A nanobody against Sphingomonas acylphosphatase

The starting design was a 118-residue nanobody, modelled against a helix and the neighbouring strands of acylphosphatase from Sphingomonas.

Target sequence: MAAHRIIVTGKVQGVGYRNWTVTRARVLGITGYVRNSGKSVEVVVSGDDAEVEKMIQLLHEGPALARVDNVEIHAANDARLKGFTKRLGA

Starting design: QWQLVESGGGLVQAGGSLRLSCTASGFTVSSNWMGWYRQTAGNEREWVAFILRGGETRYADSVKGRFTISRDNAKNTVYLQMNSLKPEDTAVYYCATLRKYGSYTYSWGQGTPVTVSS

Modelled complex:
Amino acid sequence: MAAHRIIVTGKVQGVGYRNWTVTRARVLGITGYVRNSGKSVEVVVSGDDAEVEKMIQLLHEGPALARVDNVEIHAANDARLKGFTKRLGA
Amino acid sequence: QWQLVESGGGLVQAGGSLRLSCTASGFTVSSNWMGWYRQTAGNEREWVAFILRGGETRYADSVKGRFTISRDNAKNTVYLQMNSLKPEDTAVYYCATLRKYGSYTYSWGQGTPVTVSS
């Protein structure tokens, strides 16, 4: 099961993006985490292909106060994480 | 070979309308997420609209109420109807889909330029 590392840019910090992401990921059964990364938000996701695809699509939307400009998708190492959490930024 | 070809761009006066087309080959638009992005010089591409496999649509806040994404399965084509155009909509518009090659990546078309004059 491959993980994806996703970089979301735009007005995405200080707008509830990370909490919104946690809620959506848990409903979909996605494991991984979300954190601030510089001016961006980093999201690592693992799960079934159909749910991961839906999660990637939802990350384009974000919460009402966000403006998502770009969603970059990268392969990531298999992370055997439990649940979906908000992590400290880098 | 998955390919996307955009067309329908051009020069239009503010307040005008354009319809962009994106014809797919190598896959069916009804079985895939499809999206429109746009890019101005010196900036990253920004999403505009997408349509899910099941037909649900989403729009960026800057275009809600003015742009409509739709598809024609018989022509294997996705459209972006752009109404009430503003100079700020000036960009190269790209059609996109998600393709899984080990991990998900975007597949892009060549883009179609749109210029909205004031």
């Amino acid at each position: 099961m491959a993980a994806h590392r996703i970089i979301v840019t735009g007005k995405v910090q200080g707008v509830g993006y990370r909490n919104w992401t946690v809620t959506r990921a848990r409903v979909l059964g996605i494991t991984g985490y979300v954190r601030n990364s510089g001016k961006s938000v980093e999201v690592v996701v693992s799960g079934d292909d159909a749910e991961v695809e839906k999660m990637i699509q939802l990350l384009h939307e974000g919460p009402a106060l966000a403006r998502v400009d770009n969603v970059e998708i990268h392969a990531a190492n298999d992370a055997r994480l439990k649940g979906f959490t908000k992590r400290l930024g880098a | 070979q998955w390919q996307l070809v955009e067309s329908g761009g051009g020069l239009v006066q503010a307040g005008g309308s354009l319809r962009l087309s994106c014809t797919a080959s190598g896959f069916t638009v009804s079985s895939n997420w499809m999206g429109w992005y746009r890019q101005t010089a010196g900036n990253e591409r920004e999403w505009v609209a997408f349509i899910l496999r099941g037909g649900e649509t989403r729009y960026a806040d800057s275009v809600k109420g003015r742009f409509t994404i739709s598809r024609d399965n018989a022509k294997n084509t996705v459209y972006l109807q752009m109404n009430s155009l503003k100079p700020e909509d000036t960009a190269v518009y790209y059609c996109a889909t998600l393709r899984k090659y080990g991990s998900y990546t975007y597949s892009w078309g060549q883009g179609t330029p749109v210029t909205v004059s004031s």

Residues are numbered sequentially along each chain, with no antibody numbering scheme. The binder's CDR3 loop reached from target Asp49, on the helix, across to His4 and Ile73 on the strands. CDR1 and CDR2 gathered around target Gln57, while framework residues Tyr37 and Trp47 met target His60. All structures and outcomes described here were calculated, and only experiments could establish whether they hold. Each variant was built on the best design so far, called the baseline, and compared with it.

The first variant was F50V/L98W. Binder Phe50, in CDR2, had rested against target Gln57 and His60, while Leu98, in CDR3, only grazed target Glu53, Ile56 and Ile73. The pair was predicted to be deleterious. No reliable pose emerged, and either the loss of an aromatic face at position 50 or crowding at position 98 could have been responsible.

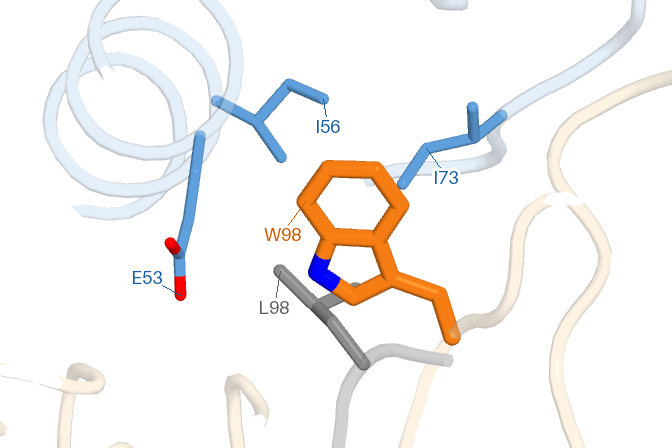
L98W beside target Glu53, Ile56 and Ile73, with the old side chain in gray, the new one in orange and target residues in blue. These views use one predicted model apiece and draw its polar contacts as dashes; a bond that most other predictions lack is treated as absent in the text.

L98F/Y104H altered the same leucine together with binder Tyr104. That tyrosine lay against target His4, Val52, Glu53 and Ile56, hydrogen bonding through its backbone to His4 and through its hydroxyl to the backbone of Asp49. This variant was a poorer predicted binder. Its placement was uncertain, and the effects of the two changes could not be separated.

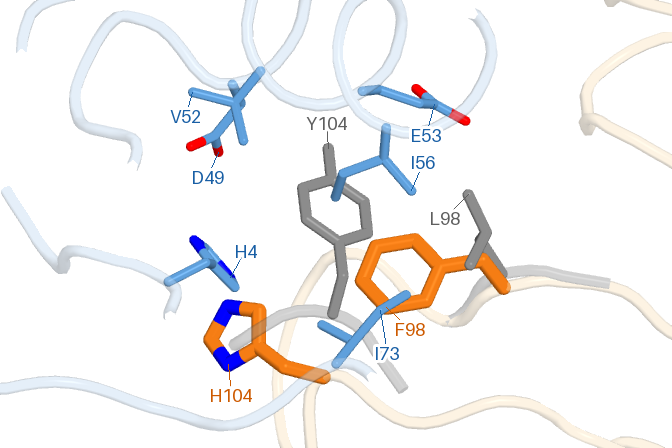
Y104H and L98F laid onto the baseline pose, with target His4, Asp49, Val52, Glu53, Ile56 and Ile73.

L98M, made alone, exchanged the lightly touching leucine for a flexible side chain of similar size. It was inferior by the score, and its contacts could not be assigned. Since methionine is also hydrophobic, the branched shape of leucine may have mattered.

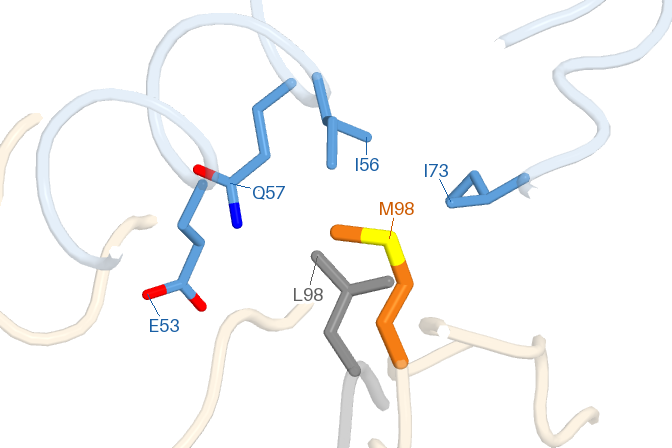
L98M near target Glu53, Ile56, Gln57 and Ile73.

S103N put an amide in place of a CDR3 serine that sat against target His4 and Ala75. The change was predicted to be neutral and was not kept. Although the pose was unreliable, the result suggested that a somewhat larger polar group offered no advantage beside these strands.

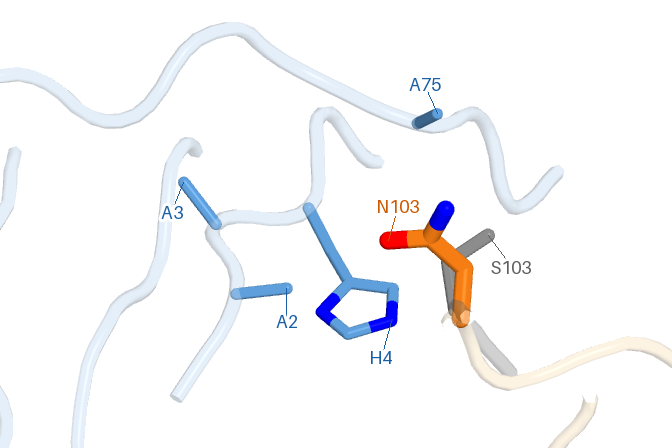
S103N with target Ala2, Ala3, His4 and Ala75.

Y104H was then made by itself, shortening the ring that spanned target His4 and the helix. The prediction was deleterious, so this change needed no partner at position 98 to do harm. No dependable geometry was obtained, but histidine would be expected to cover less of target Val52 and Ile56 and might fall short of the Asp49 backbone.

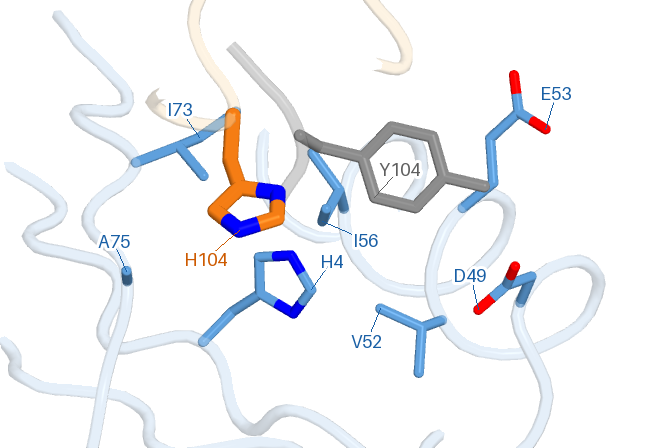
Y104H superimposed on the baseline pose, among target His4, Asp49, Val52, Glu53, Ile56, Ile73 and Ala75.

Y106V replaced another CDR3 tyrosine, which leaned on target Ile73 and hydrogen bonded to His60 and the backbone of Val71. By the score, the variant was inferior. Its pose remained unsettled. Valine has neither the reach nor the hydroxyl of tyrosine, and probably could not link the target's helix and strand in the same way.

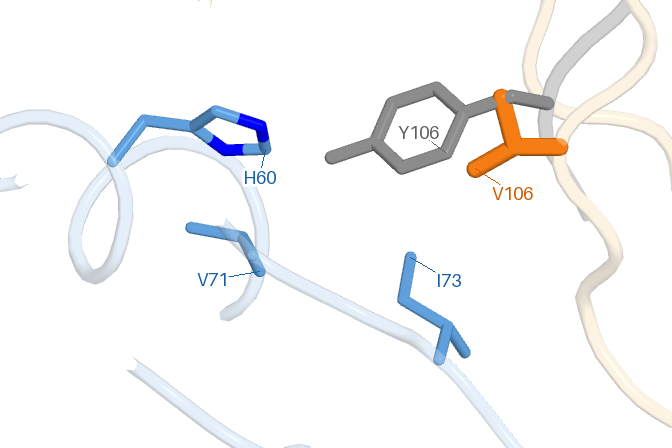
Y106V opposite target His60, Val71 and Ile73.

S103L/Y104K changed adjacent binder residues, the serine beside target His4 and Ala75 and the tyrosine over Val52 and Ile56. The result was a poorer predicted binder with no trustworthy placement. Loss of the aromatic ring was a plausible cause, though the leucine could also have contributed.

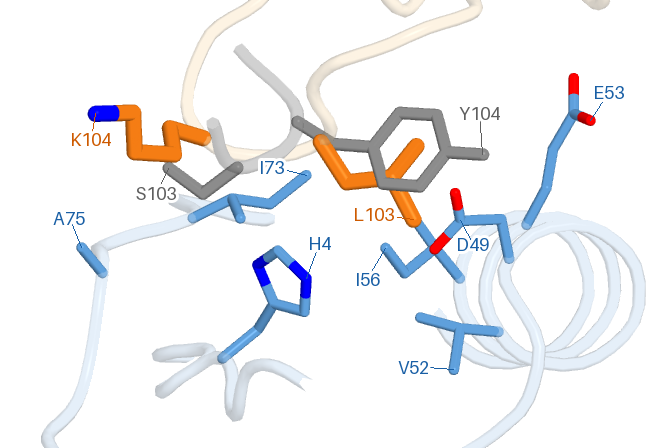
Y104K and S103L with target His4, Asp49, Val52, Glu53, Ile56, Ile73 and Ala75.

L98N/K100Y made the leucine near target Ile56 and Ile73 polar, and removed binder Lys100, which lay against target Asp49 in a salt bridge. Together the changes were predicted to be deleterious. The new contacts were uncertain, and the cost could have come from the lost charge pair, from an amide in hydrophobic surroundings, or from both.

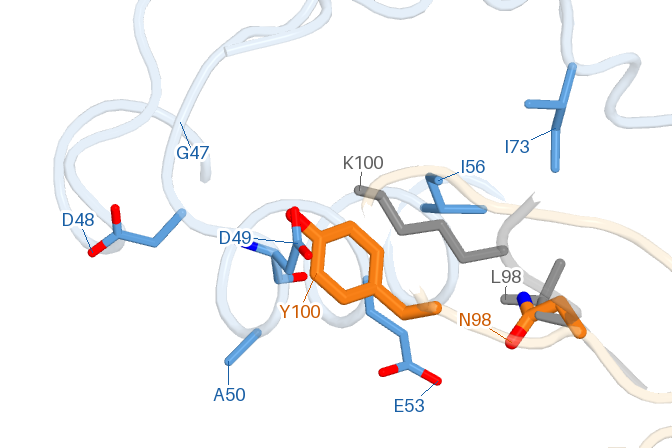
L98N and K100Y laid onto the baseline pose, near target Gly47, Asp48, Asp49, Ala50, Glu53, Ile56 and Ile73.

L98G removed the side chain that brushed target Glu53, Ile56 and Ile73. It proved inferior by the score and gave no clear pose. Such slight contacts did little to explain the loss. Leucine may instead have supported the conformation of CDR3, a role that neither glycine nor methionine would necessarily fill.

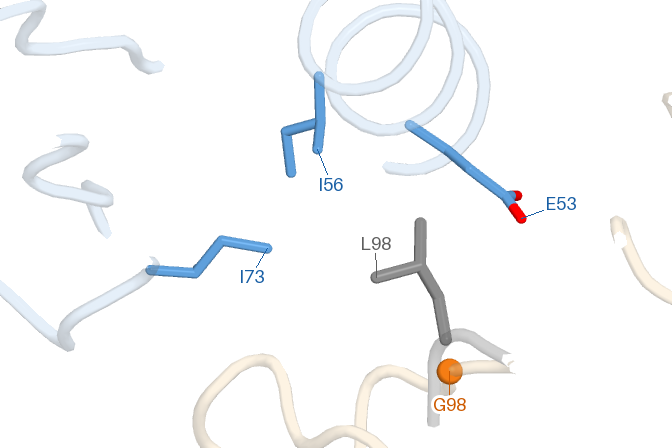
L98G superimposed on the baseline pose, beside target Glu53, Ile56 and Ile73.

Y104K, now alone, put a positive charge where the tyrosine had touched target Glu53 and the backbone of Asp49. Predicted binding was poorer, and the lysine could not be placed with confidence. As with histidine, the likely cost was lost packing, for which the nearby acidic residues apparently did not compensate.

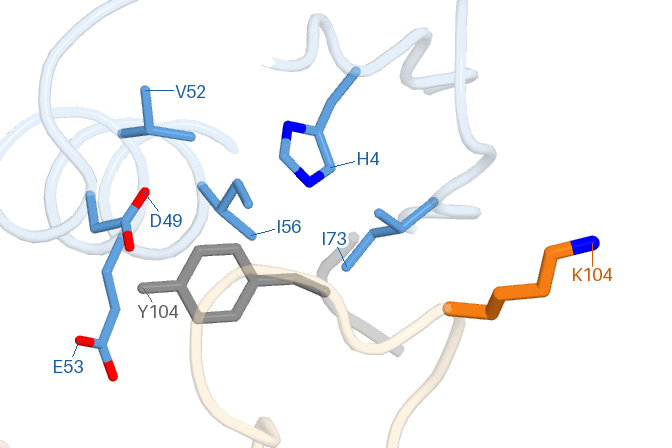
Y104K laid onto the baseline pose, with target His4, Asp49, Val52, Glu53, Ile56 and Ile73.

R53N took away a CDR2 arginine that formed a salt bridge with target Glu53. The variant was about level by the score, and the starting design remained the baseline. Asn53 made only glancing contact with target Gln57. The salt bridge therefore seemed to contribute little in this setting, as is common for charge pairs that compete with water.

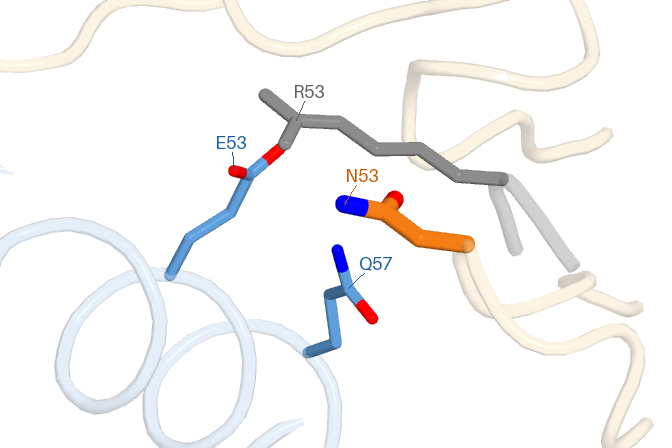
R53N with target Glu53 and Gln57.

Y104W enlarged the ring lying against target His4, Val52, Glu53 and Ile56. This change was predicted to be beneficial and entered the baseline. Trp104 kept those contacts and the hydrogen bonds to His4 and the Asp49 backbone, and it also pressed against Asp49. Elsewhere, binder Trp47 gained contact with target Asp69, while binder Leu52 drew away from Gln57 and Ser103 from Ala75. The indole probably suited the site because it offered a broader surface while retaining a hydrogen bond donor. Histidine and lysine can also donate hydrogen bonds, so their results pointed to aromatic area as the important difference.

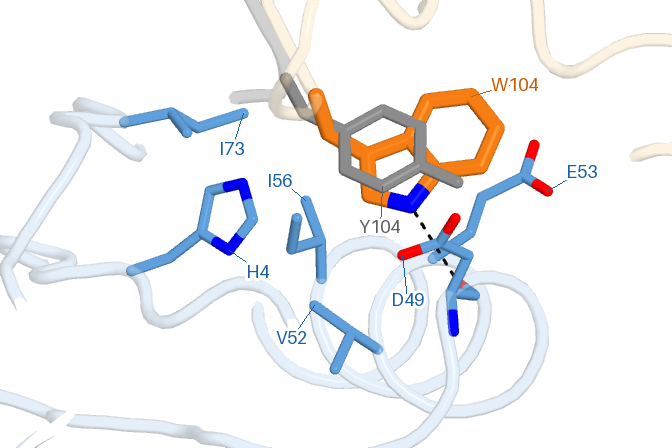
Y104W among target His4, Asp49, Val52, Glu53, Ile56 and Ile73.

R58K/L98T was built on this new baseline. There binder Arg58, originally in a salt bridge with target Glu61, lay against that residue and hydrogen bonded to its backbone, while Leu98 skimmed target Glu53, Ile56, Gln57 and Ile73. The variant was a far poorer predicted binder and lacked a credible pose. Lysine preserves the charge of arginine but not its hydrogen bonding geometry, and threonine is shorter and more polar than leucine. Either could have contributed to the large drop.

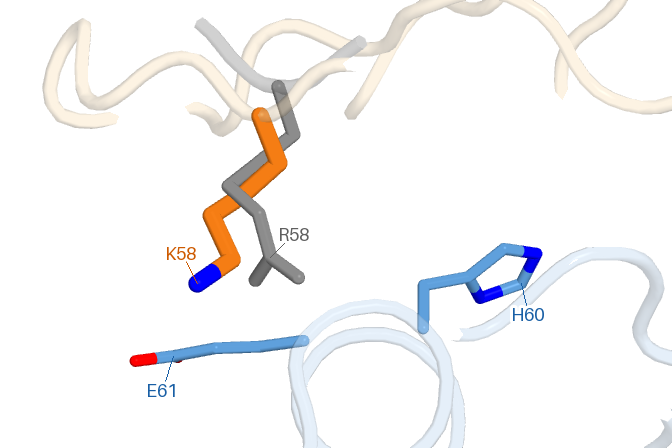
R58K beside target His60 and Glu61.

R58N changed only the arginine that contacted target Glu61. It was inferior to the baseline by the score. The arrangement of the complex was uncertain, but asparagine may have given up the arginine's interactions without forming useful ones of its own.

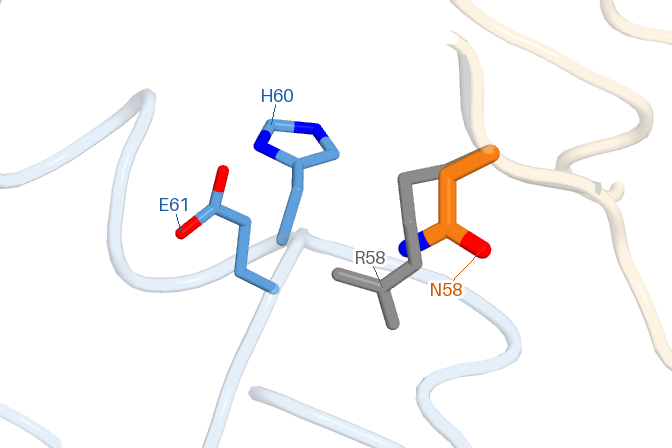
R58N superimposed on the baseline pose, with target His60 and Glu61.

Y106I placed an aliphatic side chain, a little larger than valine, where the tyrosine joined target His60, Val71 and Ile73. The change was predicted to be deleterious, and no firm contacts could be read. Together with Y106V, it suggested that hydrophobicity alone was insufficient here, although neither variant distinguished the value of the ring from that of its hydroxyl.

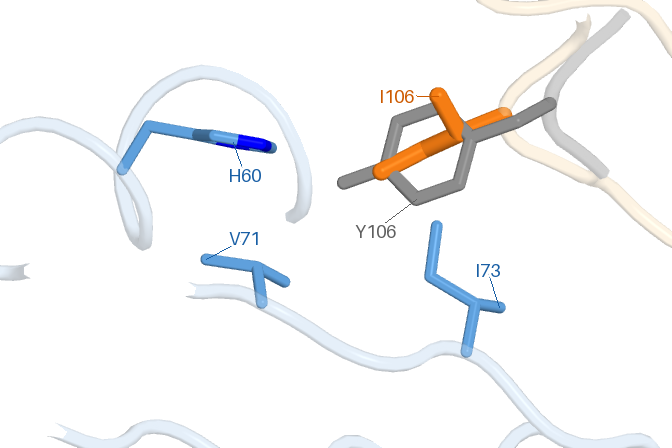
Y106I opposite target His60, Val71 and Ile73.

R58S/S103Y shortened the arginine at target Glu61 and enlarged the serine that now touched only target His4. The combination was superior by the score, and both changes were carried forward with Trp104. Binder Ser58 hydrogen bonded to Glu61, and Tyr103 spread across target His4, His74 and Ala75. The ring plausibly covered strand surface beyond the reach of serine, while the small hydroxyl at position 58 maintained a polar link to the helix. Neither change was tested alone, so the gain belonged to the pair.

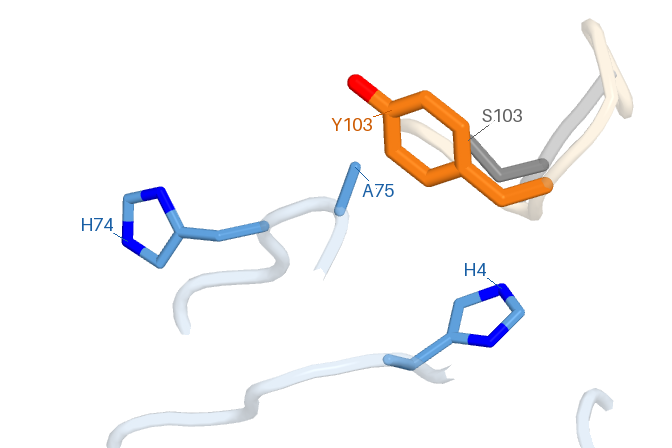
S103Y against target His4, His74 and Ala75.

L52D introduced a carboxylate in place of a CDR2 leucine, which in this baseline again rested on target Gln57. The variant was a far better predicted binder and became the baseline. Asp52 stayed against Gln57 and added a hydrogen bond to it, while binder Ser58 gained packing with target Glu61. A glutamine amide can donate a hydrogen bond that aspartate can accept and leucine cannot. The improvement probably came from giving this polar part of the helix a polar partner of similar reach.

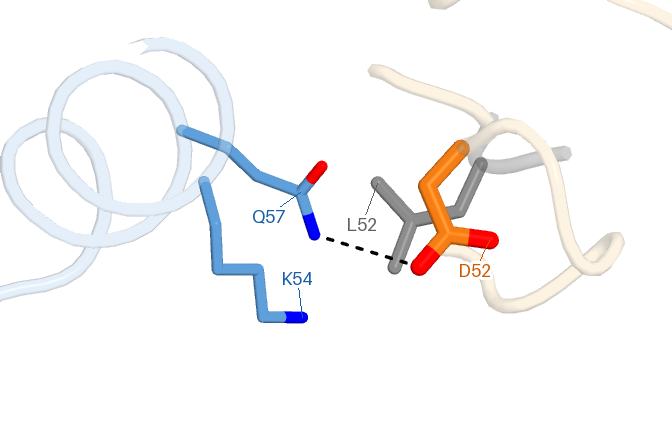
L52D with target Lys54 and Gln57.

R53Y put an aromatic ring next to the new aspartate, replacing the arginine paired with target Glu53. It was predicted to be strongly deleterious and was not kept. Tyr53 scarcely reached target Gln57, and binder Asp52 lost both its hydrogen bond and its packing with that residue. Because R53N had given up the same salt bridge at no evident cost, disturbance of Asp52 seemed the likelier explanation. The two variants had different baselines, however, and the positive charge may have mattered more once its neighbour was acidic.

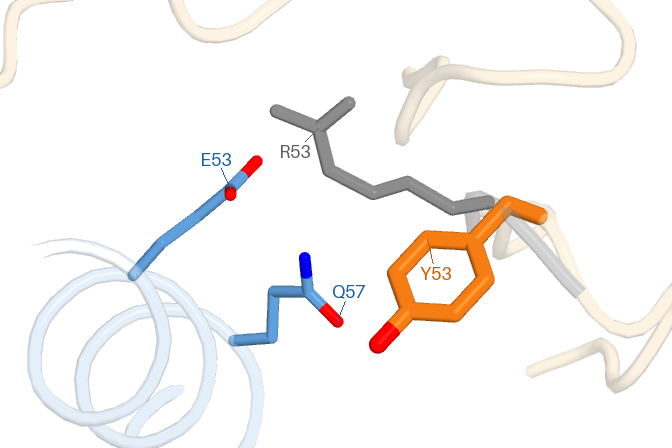
R53Y beside target Glu53 and Gln57.

The best design overall was L52D/R58S/S103Y/Y104W. It was far superior to the starting design by the score, and its interface was predicted with confidence.

Final design: QWQLVESGGGLVQAGGSLRLSCTASGFTVSSNWMGWYRQTAGNEREWVAFIDRGGETSYADSVKGRFTISRDNAKNTVYLQMNSLKPEDTAVYYCATLRKYGYWTYSWGQGTPVTVSS

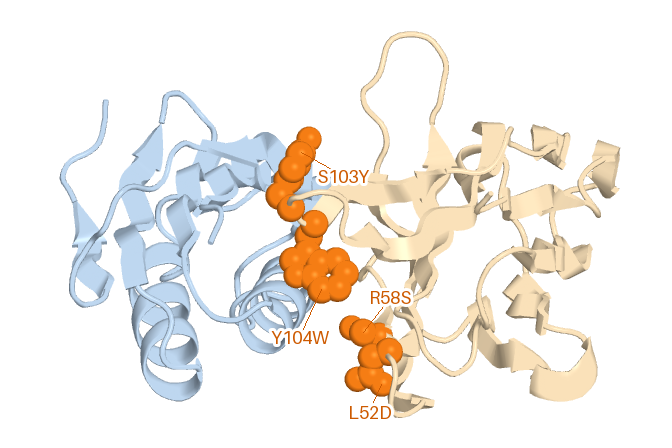
The whole final complex, with the target in pale blue, the binder in pale orange and the side chains that differ from the start as orange spheres.

Against this target, the predictions favored large aromatic side chains in CDR3, where the helix meets the strands. Binder Trp104 covered target His4, Val52 and Ile56 and hydrogen bonded to the Asp49 backbone. Binder Tyr106 linked target His60 to Val71, and Tyr103, introduced together with Ser58, extended over target His4, Ile73, His74 and Ala75. Along the polar face of the helix, the favored design used short hydrogen bonding groups, above all Asp52 for target Gln57, along with Ser58 for target Glu61. It retained Lys100 and Arg53 opposite target Asp49 and Glu53, and binder Trp33, Tyr37, Trp47 and Phe50 around target His60.

The predictions disfavored histidine or lysine at binder position 104, aliphatic residues at 106, asparagine at 58 and tyrosine at 53 beside Asp52. They also favored leaving Leu98 in place: it made little contact with the target, yet every variant that replaced it, alone or with another change, was a poorer predicted binder.